Our target is a MarR family transcriptional regulator from Nocardioides.

Target sequence: MTSDTAPPPAGGGDGWAALPGGDPDAVRHADVADHVAAIARELLGRHFPHDAVPLTANEVAVLRFVHRHPGATSGQAAAATGLQRSNLSTTLRALERQGLIERTHGEDARTVRLHATDRAEASTRAVRRQWSGLVAQALAEADVAEEDLATTLRVLAALEDGLRP

Starting minibinder: MTLKEVFGLKIRDVAEERVEMGLGHNPIEVGMDLRAFAYYGQKDYLEENGIKMSEKELVKEVKRIFSENEDEFMAKYLKIAKELEEEAKQ

Predicted starting complex, target first:
């Protein structure tokens, strides 16, 4: 007999997470943050991809920025990730040692620009493939319209931008 | 030594780096850092002892060892990190 180990559906609403004070959006904002945190725990914990060499939290943040902004400077990476200069320098050296980023110089030797390597792009592709499959499987029984997914992506991107240091 | 024991040796290194960098003790981030440090610690151990293991196999082992021992490793991390923070106040 297959035991029913699934928890009851989430209760939602005012119970465990009630926010007094009359702001009708406060509960929804808190719920968004709660869901994002729970999802992140799953993706970065037990669903961390088995075919990607593990990276520290700082390394992931910096590599993600460099991948999305080829040619960015170290100062731009520090600003975008919120890392102190020395912490960024340590993180960049670790990523270079791992073969995941490289530096290039323009005609001005003082200007150093950061690029993700082919190894980093292959690793990122593998992670994205695994997480794409995981999300598809998690949503298989849900009634999620394509429009809802598109809206979710827009909202999550806006939230990420607004939380950036 | 086992790969679990090698993992355990890296916990202090993670605590030292995070306390020095002022990164706090978010369990998601700590878990990421523990796995990353352990991967390279275990890789170095295997190479020093002439043991062959592919990168894919080692990543799988790091993930398994962490998932099986997460509570123990997190508790050890927190104890060490708190001791380091108390020392830094003096």
């Amino acid at each position: 007999m297959t035991s029913d180990t699934a928890p009851p559906p989430a209760g939602g609403g005012d119970g465990w997470a009630a926010l007094p004070g009359g702001d009708p959006d406060a509960v929804r904002h808190a719920d968004v943050a709660d869901h994002v945190a729970a999802i992140a725990r799953e993706l970065l914990g037990r669903h961390f991809p088995h075919d990607a060499v593990p990276l520290t939290a700082n390394e992931v943040a910096v590599l993600r920025f460099v991948h999305r902004h080829p040619g960015a400077t170290s100062g731009q990476a520090a600003a975008a990730t919120g890392l102190q200069r020395s912490n960024l320098s340590t993180t960049l050296r670790a990523l270079e040692r791992q073969g995941l980023i490289e530096r290039t110089h323009g005609e001005d030797a003082r200007t150093v620009r950061l690029h993700a390597t082919d190894r980093a792009e292959a690793s990122t592709r593998a992670v994205r493939r695994q997480w794409s499959g995981l999300v598809a499987q998690a949503l298989a029984e849900a009634d999620v319209a394509e429009e809802d997914l598109a809206t979710t992506l827009r909202v999550l991107a806006a939230l990420e931008d607004g939380l950036r240091p | 030594m086992t790969l679990k024991e090698v993992f355990g040796l890296k916990i202090r290194d993670v605590a030292e780096e995070r306390v020095e960098m002022g990164l706090g003790h978010n369990p998601i981030e700590v878990g990421m850092d523990l796995r990353a440090f352990a991967y390279y610690g275990q890789k170095d151990y295997l190479e020093e002892n002439g043991i062959k293991m592919s990168e894919k196999e080692l990543v799988k082992e790091v993930k398994r060892i962490f998932s099986e021992n997460e509570d123990e490793f997190m508790a050890k991390y927190l104890k060490i990190a708190k001791e380091l923070e108390e020392e830094a106040k003096q």

Every structure and outcome here is predicted by computation, and none is measured.

The first candidate makes two substitutions in the binder's second helix, I28M and R35H. I28 rests against the target's R41 and L44, while R35 touches P54 and hydrogen-bonds to the backbone of L44. Predicted affinity decreases, so the starting design remains our baseline. M28 trades target R41 for A40, and H35 loses the hydrogen bond, probably for lack of reach. Either change could be responsible.

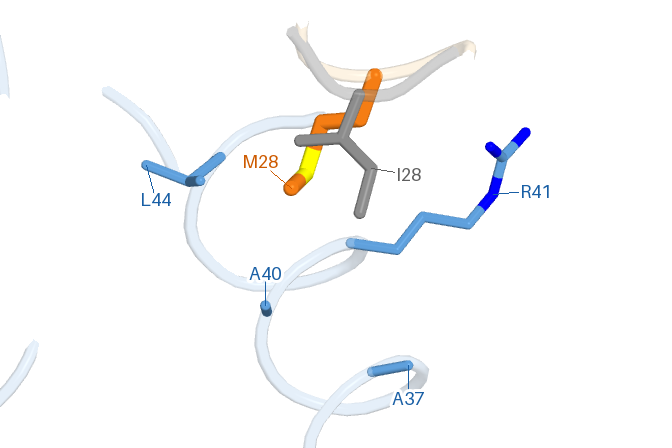
I28M beside target R41 and L44, with the old side chain gray, the new one orange and target residues blue. In every panel, a dashed line is a polar contact in that particular model; only those that persist from model to model count as bonds in the text.

Next, Y39F removes the hydroxyl from a second-helix ring lying on target V53 and P54. The ranking is essentially unchanged, and the baseline keeps its tyrosine. F39 touches the same residues, suggesting that the hydroxyl adds little.

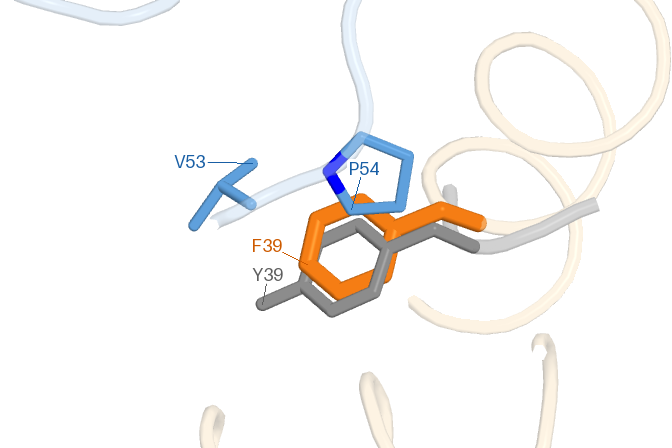
Y39F with target V53 and P54.

E29M replaces a second-helix glutamate that sits against target A57. This candidate ranks far lower. M29 still touches A57, while binder V59 loses target H50 and A52. The charge may matter, but the local contacts don't explain the drop.

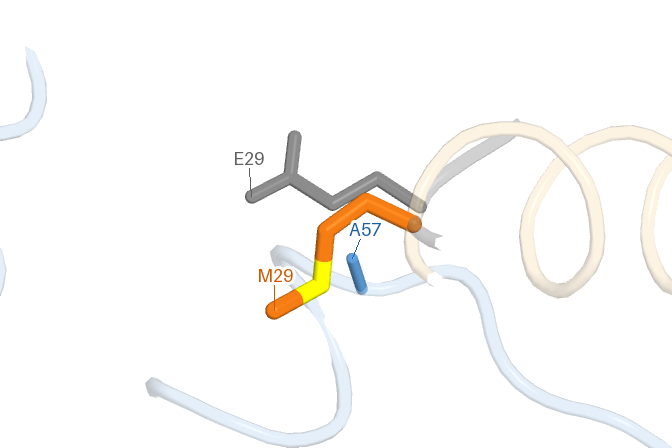
E29M next to target A57.

I28A trims the isoleucine that meets target R41 and L44. Here predicted affinity decreases. Alanine keeps R41 but no longer reaches L44, so it probably buries less nonpolar surface.

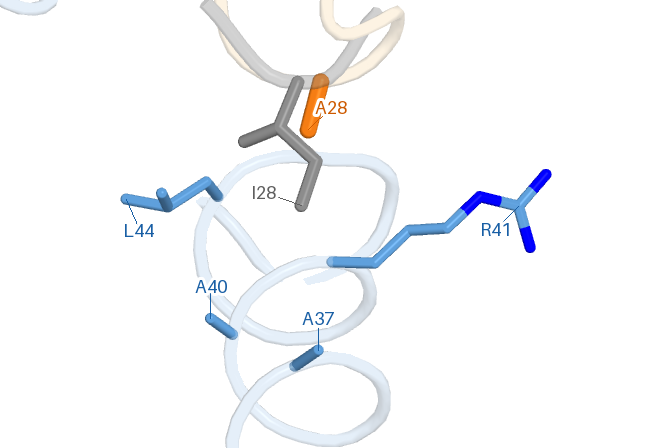
I28A with target A37, A40, R41 and L44.

One turn along, M32R changes a methionine nestled among target L44, A57 and V60. Predicted affinity decreases sharply. No reliable bound arrangement emerges, plausibly because this hydrophobic patch offers nothing to compensate for burying a charge.

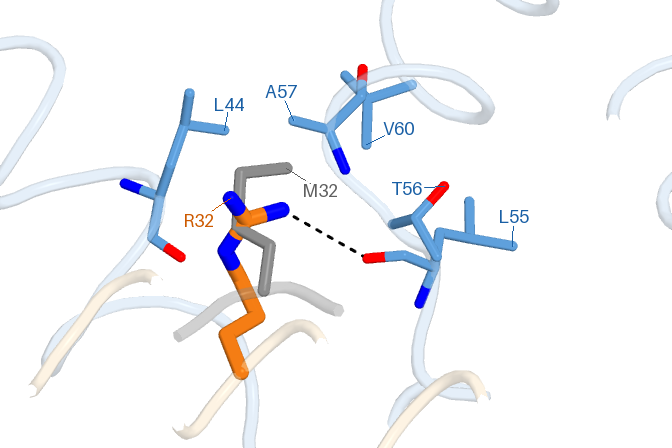
M32R near target L44, A57 and V60.

Now we pair D33N with Y39F. In the second helix, D33 touches target T56 and hydrogen-bonds to the A57 backbone, while Y39 covers V53 and P54. The pair ranks far below the baseline. N33 retains the aspartate's contacts, but target V53 slips away from binder F39, Y40, E55 and V59. Since Y39F alone is neutral, suspicion falls on D33N or the combination; an uncharged amide may accept that hydrogen bond less strongly.

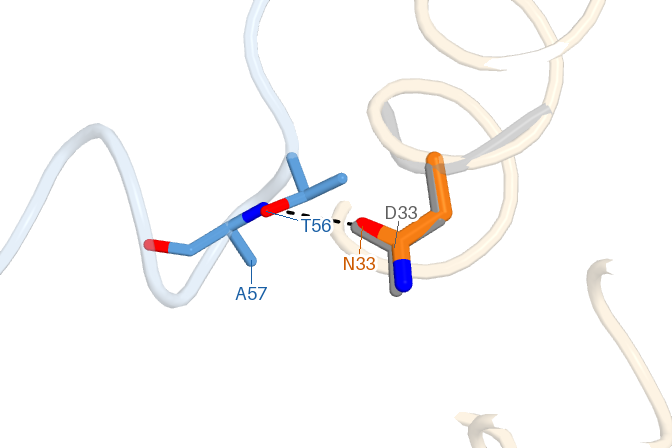
D33N beside target T56 and A57.

In the third helix, E55K reverses the charge of a residue that touches target V53 and forms a salt bridge with R119. Predicted affinity holds about level, and the baseline stands. K55 keeps V53 without the bridge, which may be too exposed to water to contribute much.

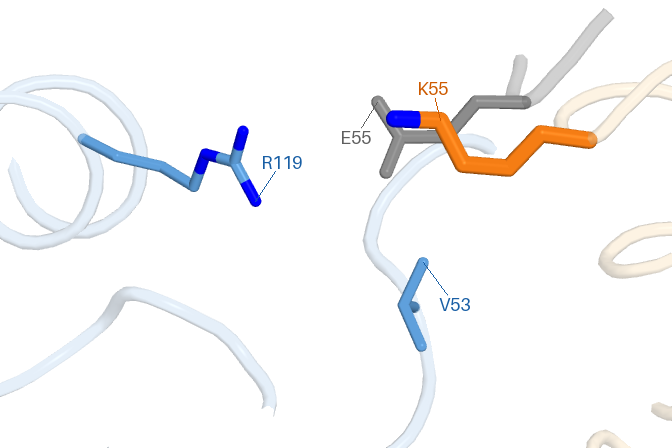
E55K with target V53 and R119.

Next door, K56R replaces a lysine that only grazes target H50. It ranks about the same and is not carried forward. R56 gains a salt bridge to target D51, again suggesting that charge pairs count for little along this stretch.

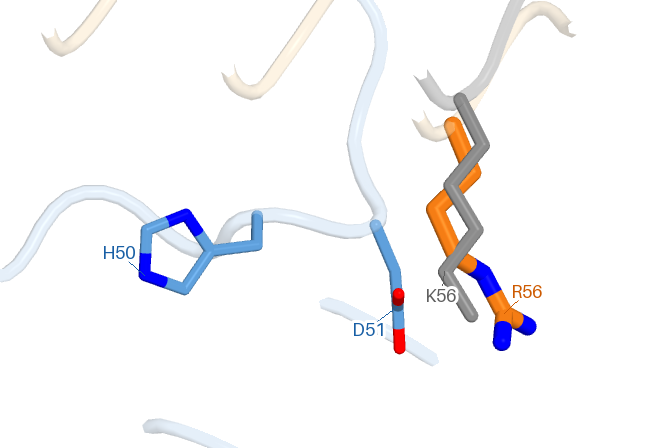
K56R with target H50 and D51.

M32I and R35T come together, altering the methionine against target L44, A57 and V60 and the arginine that touches P54 and bonds to the L44 backbone. We see a large decrease in predicted affinity, and the binder cannot be placed with confidence. Both replacements are shorter and branch near the backbone, which may suit this helix poorly, but their effects cannot be separated.

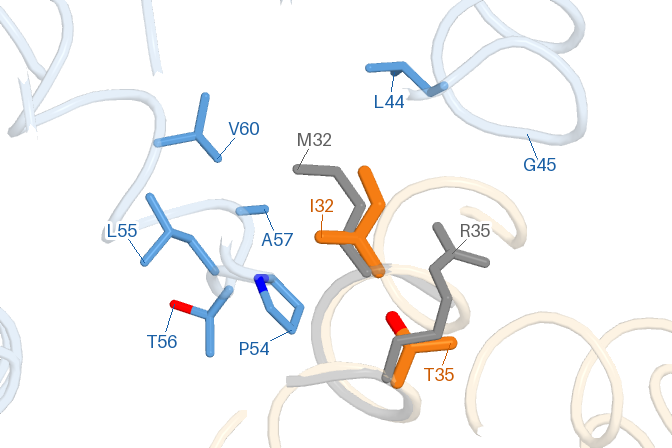
M32I and R35T near target L44, P54, A57 and V60.

M32N puts a small amide in place of that same methionine, facing target L44, A57 and V60. The candidate ranks far lower, with no convincing complex. Since asparagine is uncharged, the likely requirement is methionine's flexible, nonpolar bulk.

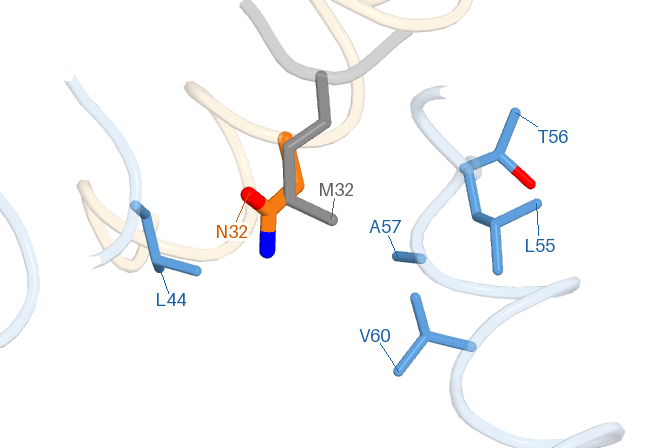
M32N near target L44, A57 and V60.

V62A and K63F both fall in the third helix. V62 has no lasting target contact, whereas K63 touches target F48 and H50 and hydrogen-bonds to the F48 backbone. Predicted affinity increases, and this pair joins the baseline. A62 makes no steady contact either, while F63 gives up the hydrogen bond and settles against target G45, F48 and P54. Elsewhere, binder K56 and K60 meet target H50, binder I28 leaves L44, and binder Y39 and Y40 leave V53. Aromatic packing on the target loop is a plausible reason for the gain, though neither substitution is tested alone.

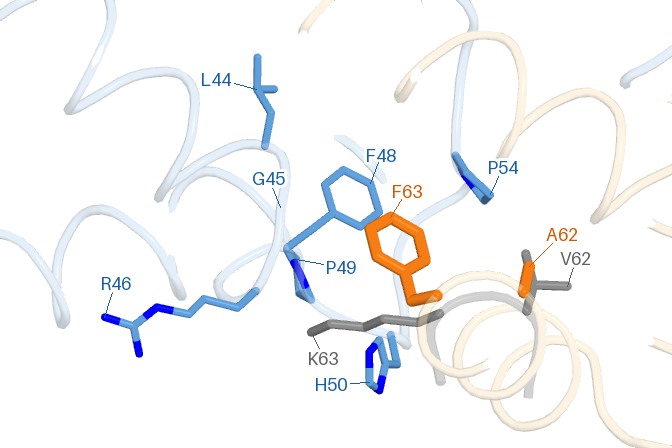
K63F and V62A with target G45, F48, H50 and P54.

Over in the first helix, M21L changes a residue that lies against target N87 and T90 and bonds to N87 through its own backbone. It ranks lower than the new baseline. Leucine preserves the N87 interactions but loses T90, perhaps because it lacks methionine's reach.

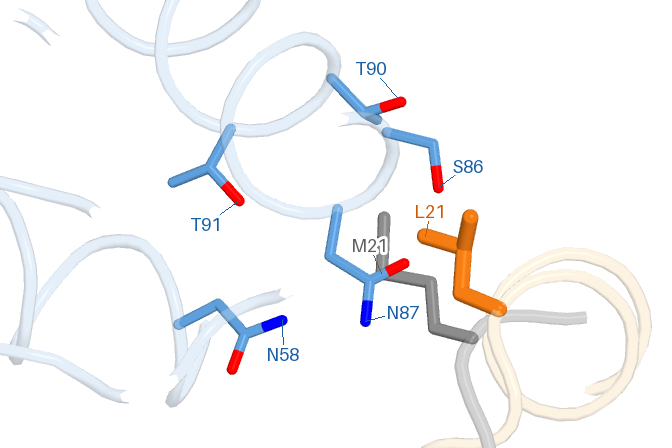
M21L beside target N87 and T90.

V59K replaces a third-helix valine now resting on target H50 and P54. The result is a decrease in predicted affinity. K59 turns toward target D51, A52 and V53, bonding to the D51 backbone, while binder K56 and K60 lose H50. The new bond apparently does not repay the disturbed packing.

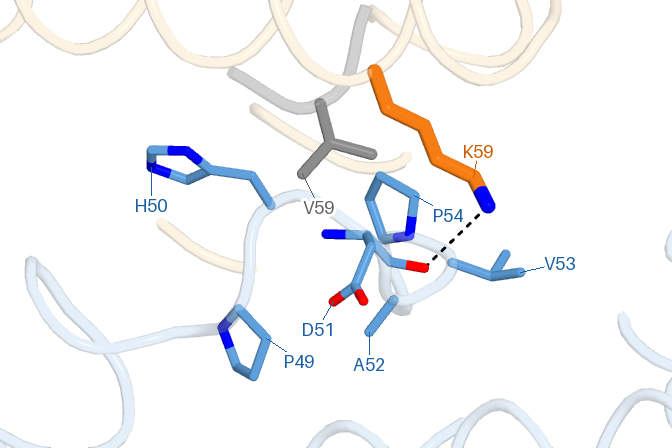
V59K along the target loop from P49 to P54.

Consider E17D with A36Y. E17, in the first helix, just brushes target T90, and A36, in the second, sits against L55 and T56. This candidate ranks much lower. D17 has no steady contact, and Y36 adds target P54 and a hydrogen bond to E59. However, binder M32, F37 and Y40 lose target L44, T56 and Q98, respectively. The large ring may wedge its neighbours away, although E17D could contribute.

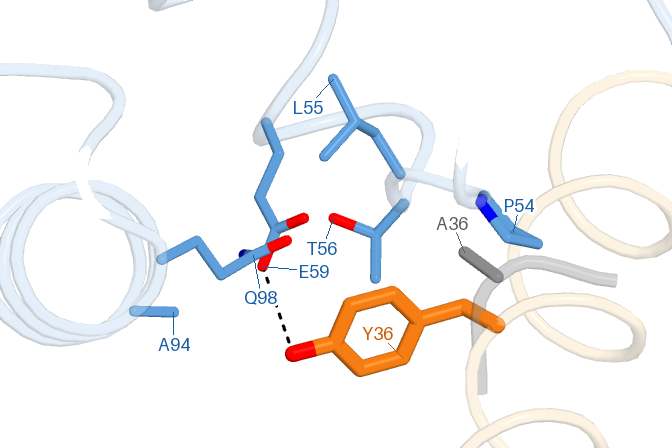
A36Y with target P54, L55, T56 and E59.

D33E and Y39P change the aspartate at target T56 and the A57 backbone, and the tyrosine on P54. Predicted affinity decreases greatly, leaving no trustworthy complex to inspect. Proline may distort the second helix, and the longer glutamate may misplace its carboxylate; either could suffice.

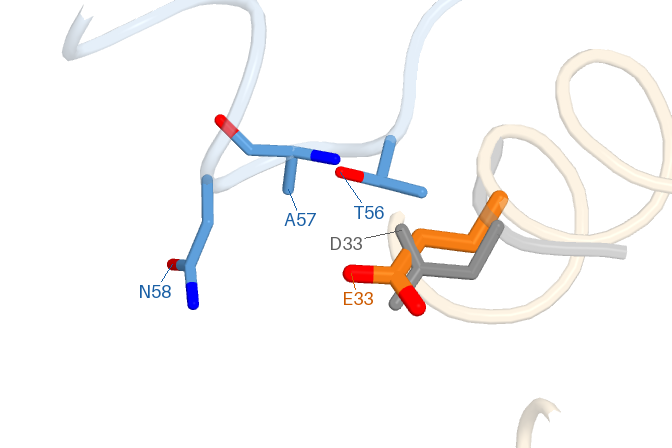
D33E, overlaid on the baseline's pose, with target T56, A57 and N58.

Y40S replaces a second-helix tyrosine that leans on target Q98 and hydrogen-bonds to it. The candidate ranks lower. Serine loses Q98 and only skims target R97, so it is probably too short to span the gap.

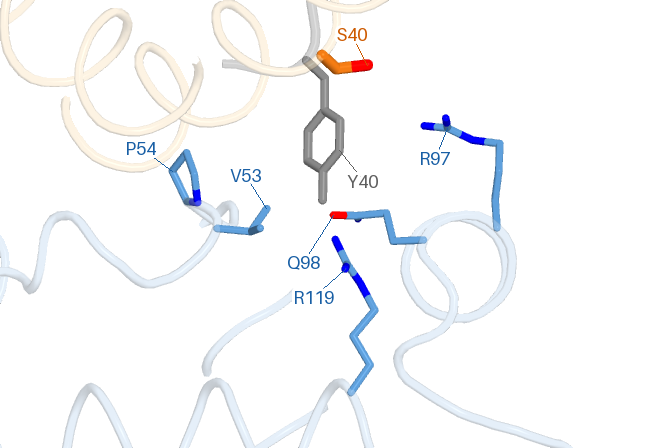
Y40S near target R97 and Q98.

I28L and E29Y alter neighbours that touch target R41 and A57, respectively. Together they rank far lower. L28 keeps R41 and regains target L44, and Y29 still meets A57, so these contacts offer no explanation. The earlier E29M result makes loss of the glutamate a reasonable suspect.

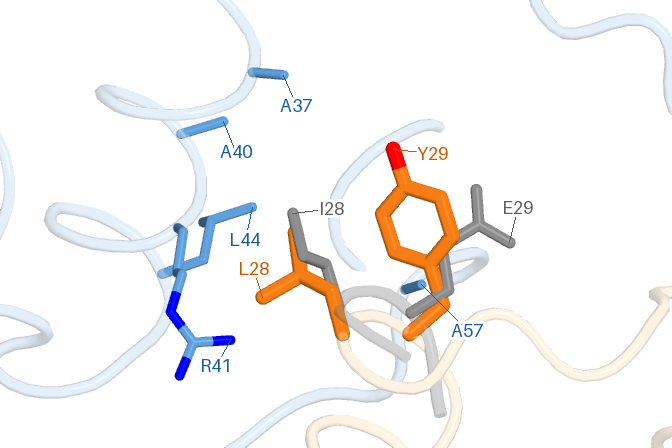
I28L and E29Y with target R41, L44 and A57.

Y40R exchanges the tyrosine bonded to target Q98 for arginine. Predicted affinity increases, making this the baseline. R40 preserves both the packing and the hydrogen bond with Q98 and adds a salt bridge to target E59. Its length and positive charge likely let it serve both partners.

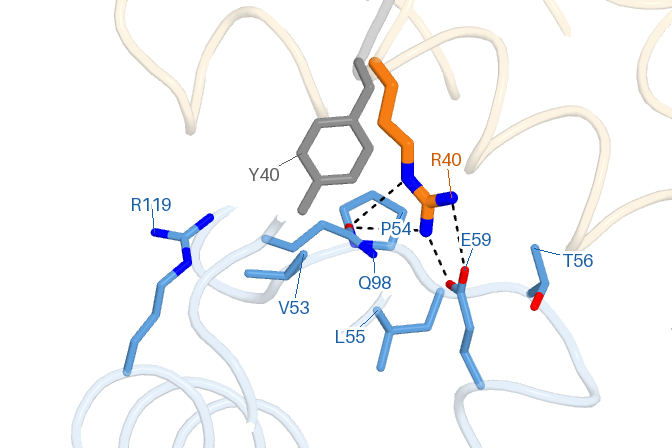
Y40R with target E59 and Q98.

The best design overall therefore carries Y40R, V62A and K63F, and it ranks far higher than the start, with a confidently predicted interface.

Final sequence: MTLKEVFGLKIRDVAEERVEMGLGHNPIEVGMDLRAFAYRGQKDYLEENGIKMSEKELVKEAFRIFSENEDEFMAKYLKIAKELEEEAKQ

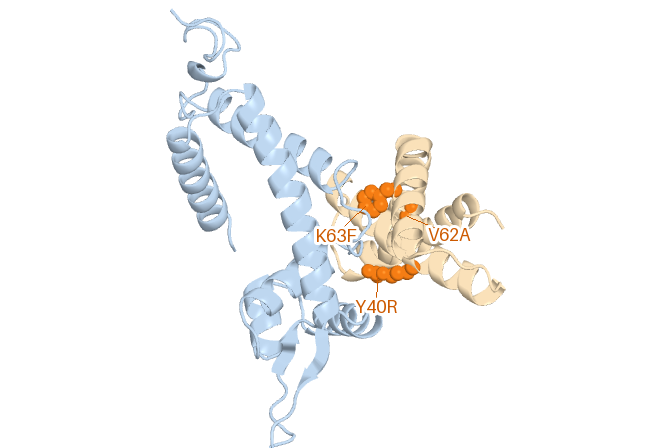
The final complex, with the target pale blue, the binder pale orange and side chains that differ from the start as orange spheres.

So what does this target want? The predictions favor an interface built on the binder's second helix, with flexible, nonpolar M32 against target L44, A57 and V60. Around it, they favor D33 and R35 bonding to the target backbone and a small residue at 36, though that evidence comes from paired substitutions. Binder position 40 does best with a long, positive hydrogen-bond donor reaching target E59 and Q98, while 39 accepts either tyrosine or phenylalanine. Along the target loop from G45 to P54, the favored design presents nonpolar V59 and aromatic F63, the latter accompanied by A62. Binder M21, I28 and E29 are also worth keeping, although the glutamate's role is unexplained.

The predictions give no clear reward for salt bridges from binder positions 55 and 56. They disfavor polar or charged residues at 32, lysine at 59, very short side chains at 28 or 40, and probably bulk at 36 or proline within the second helix.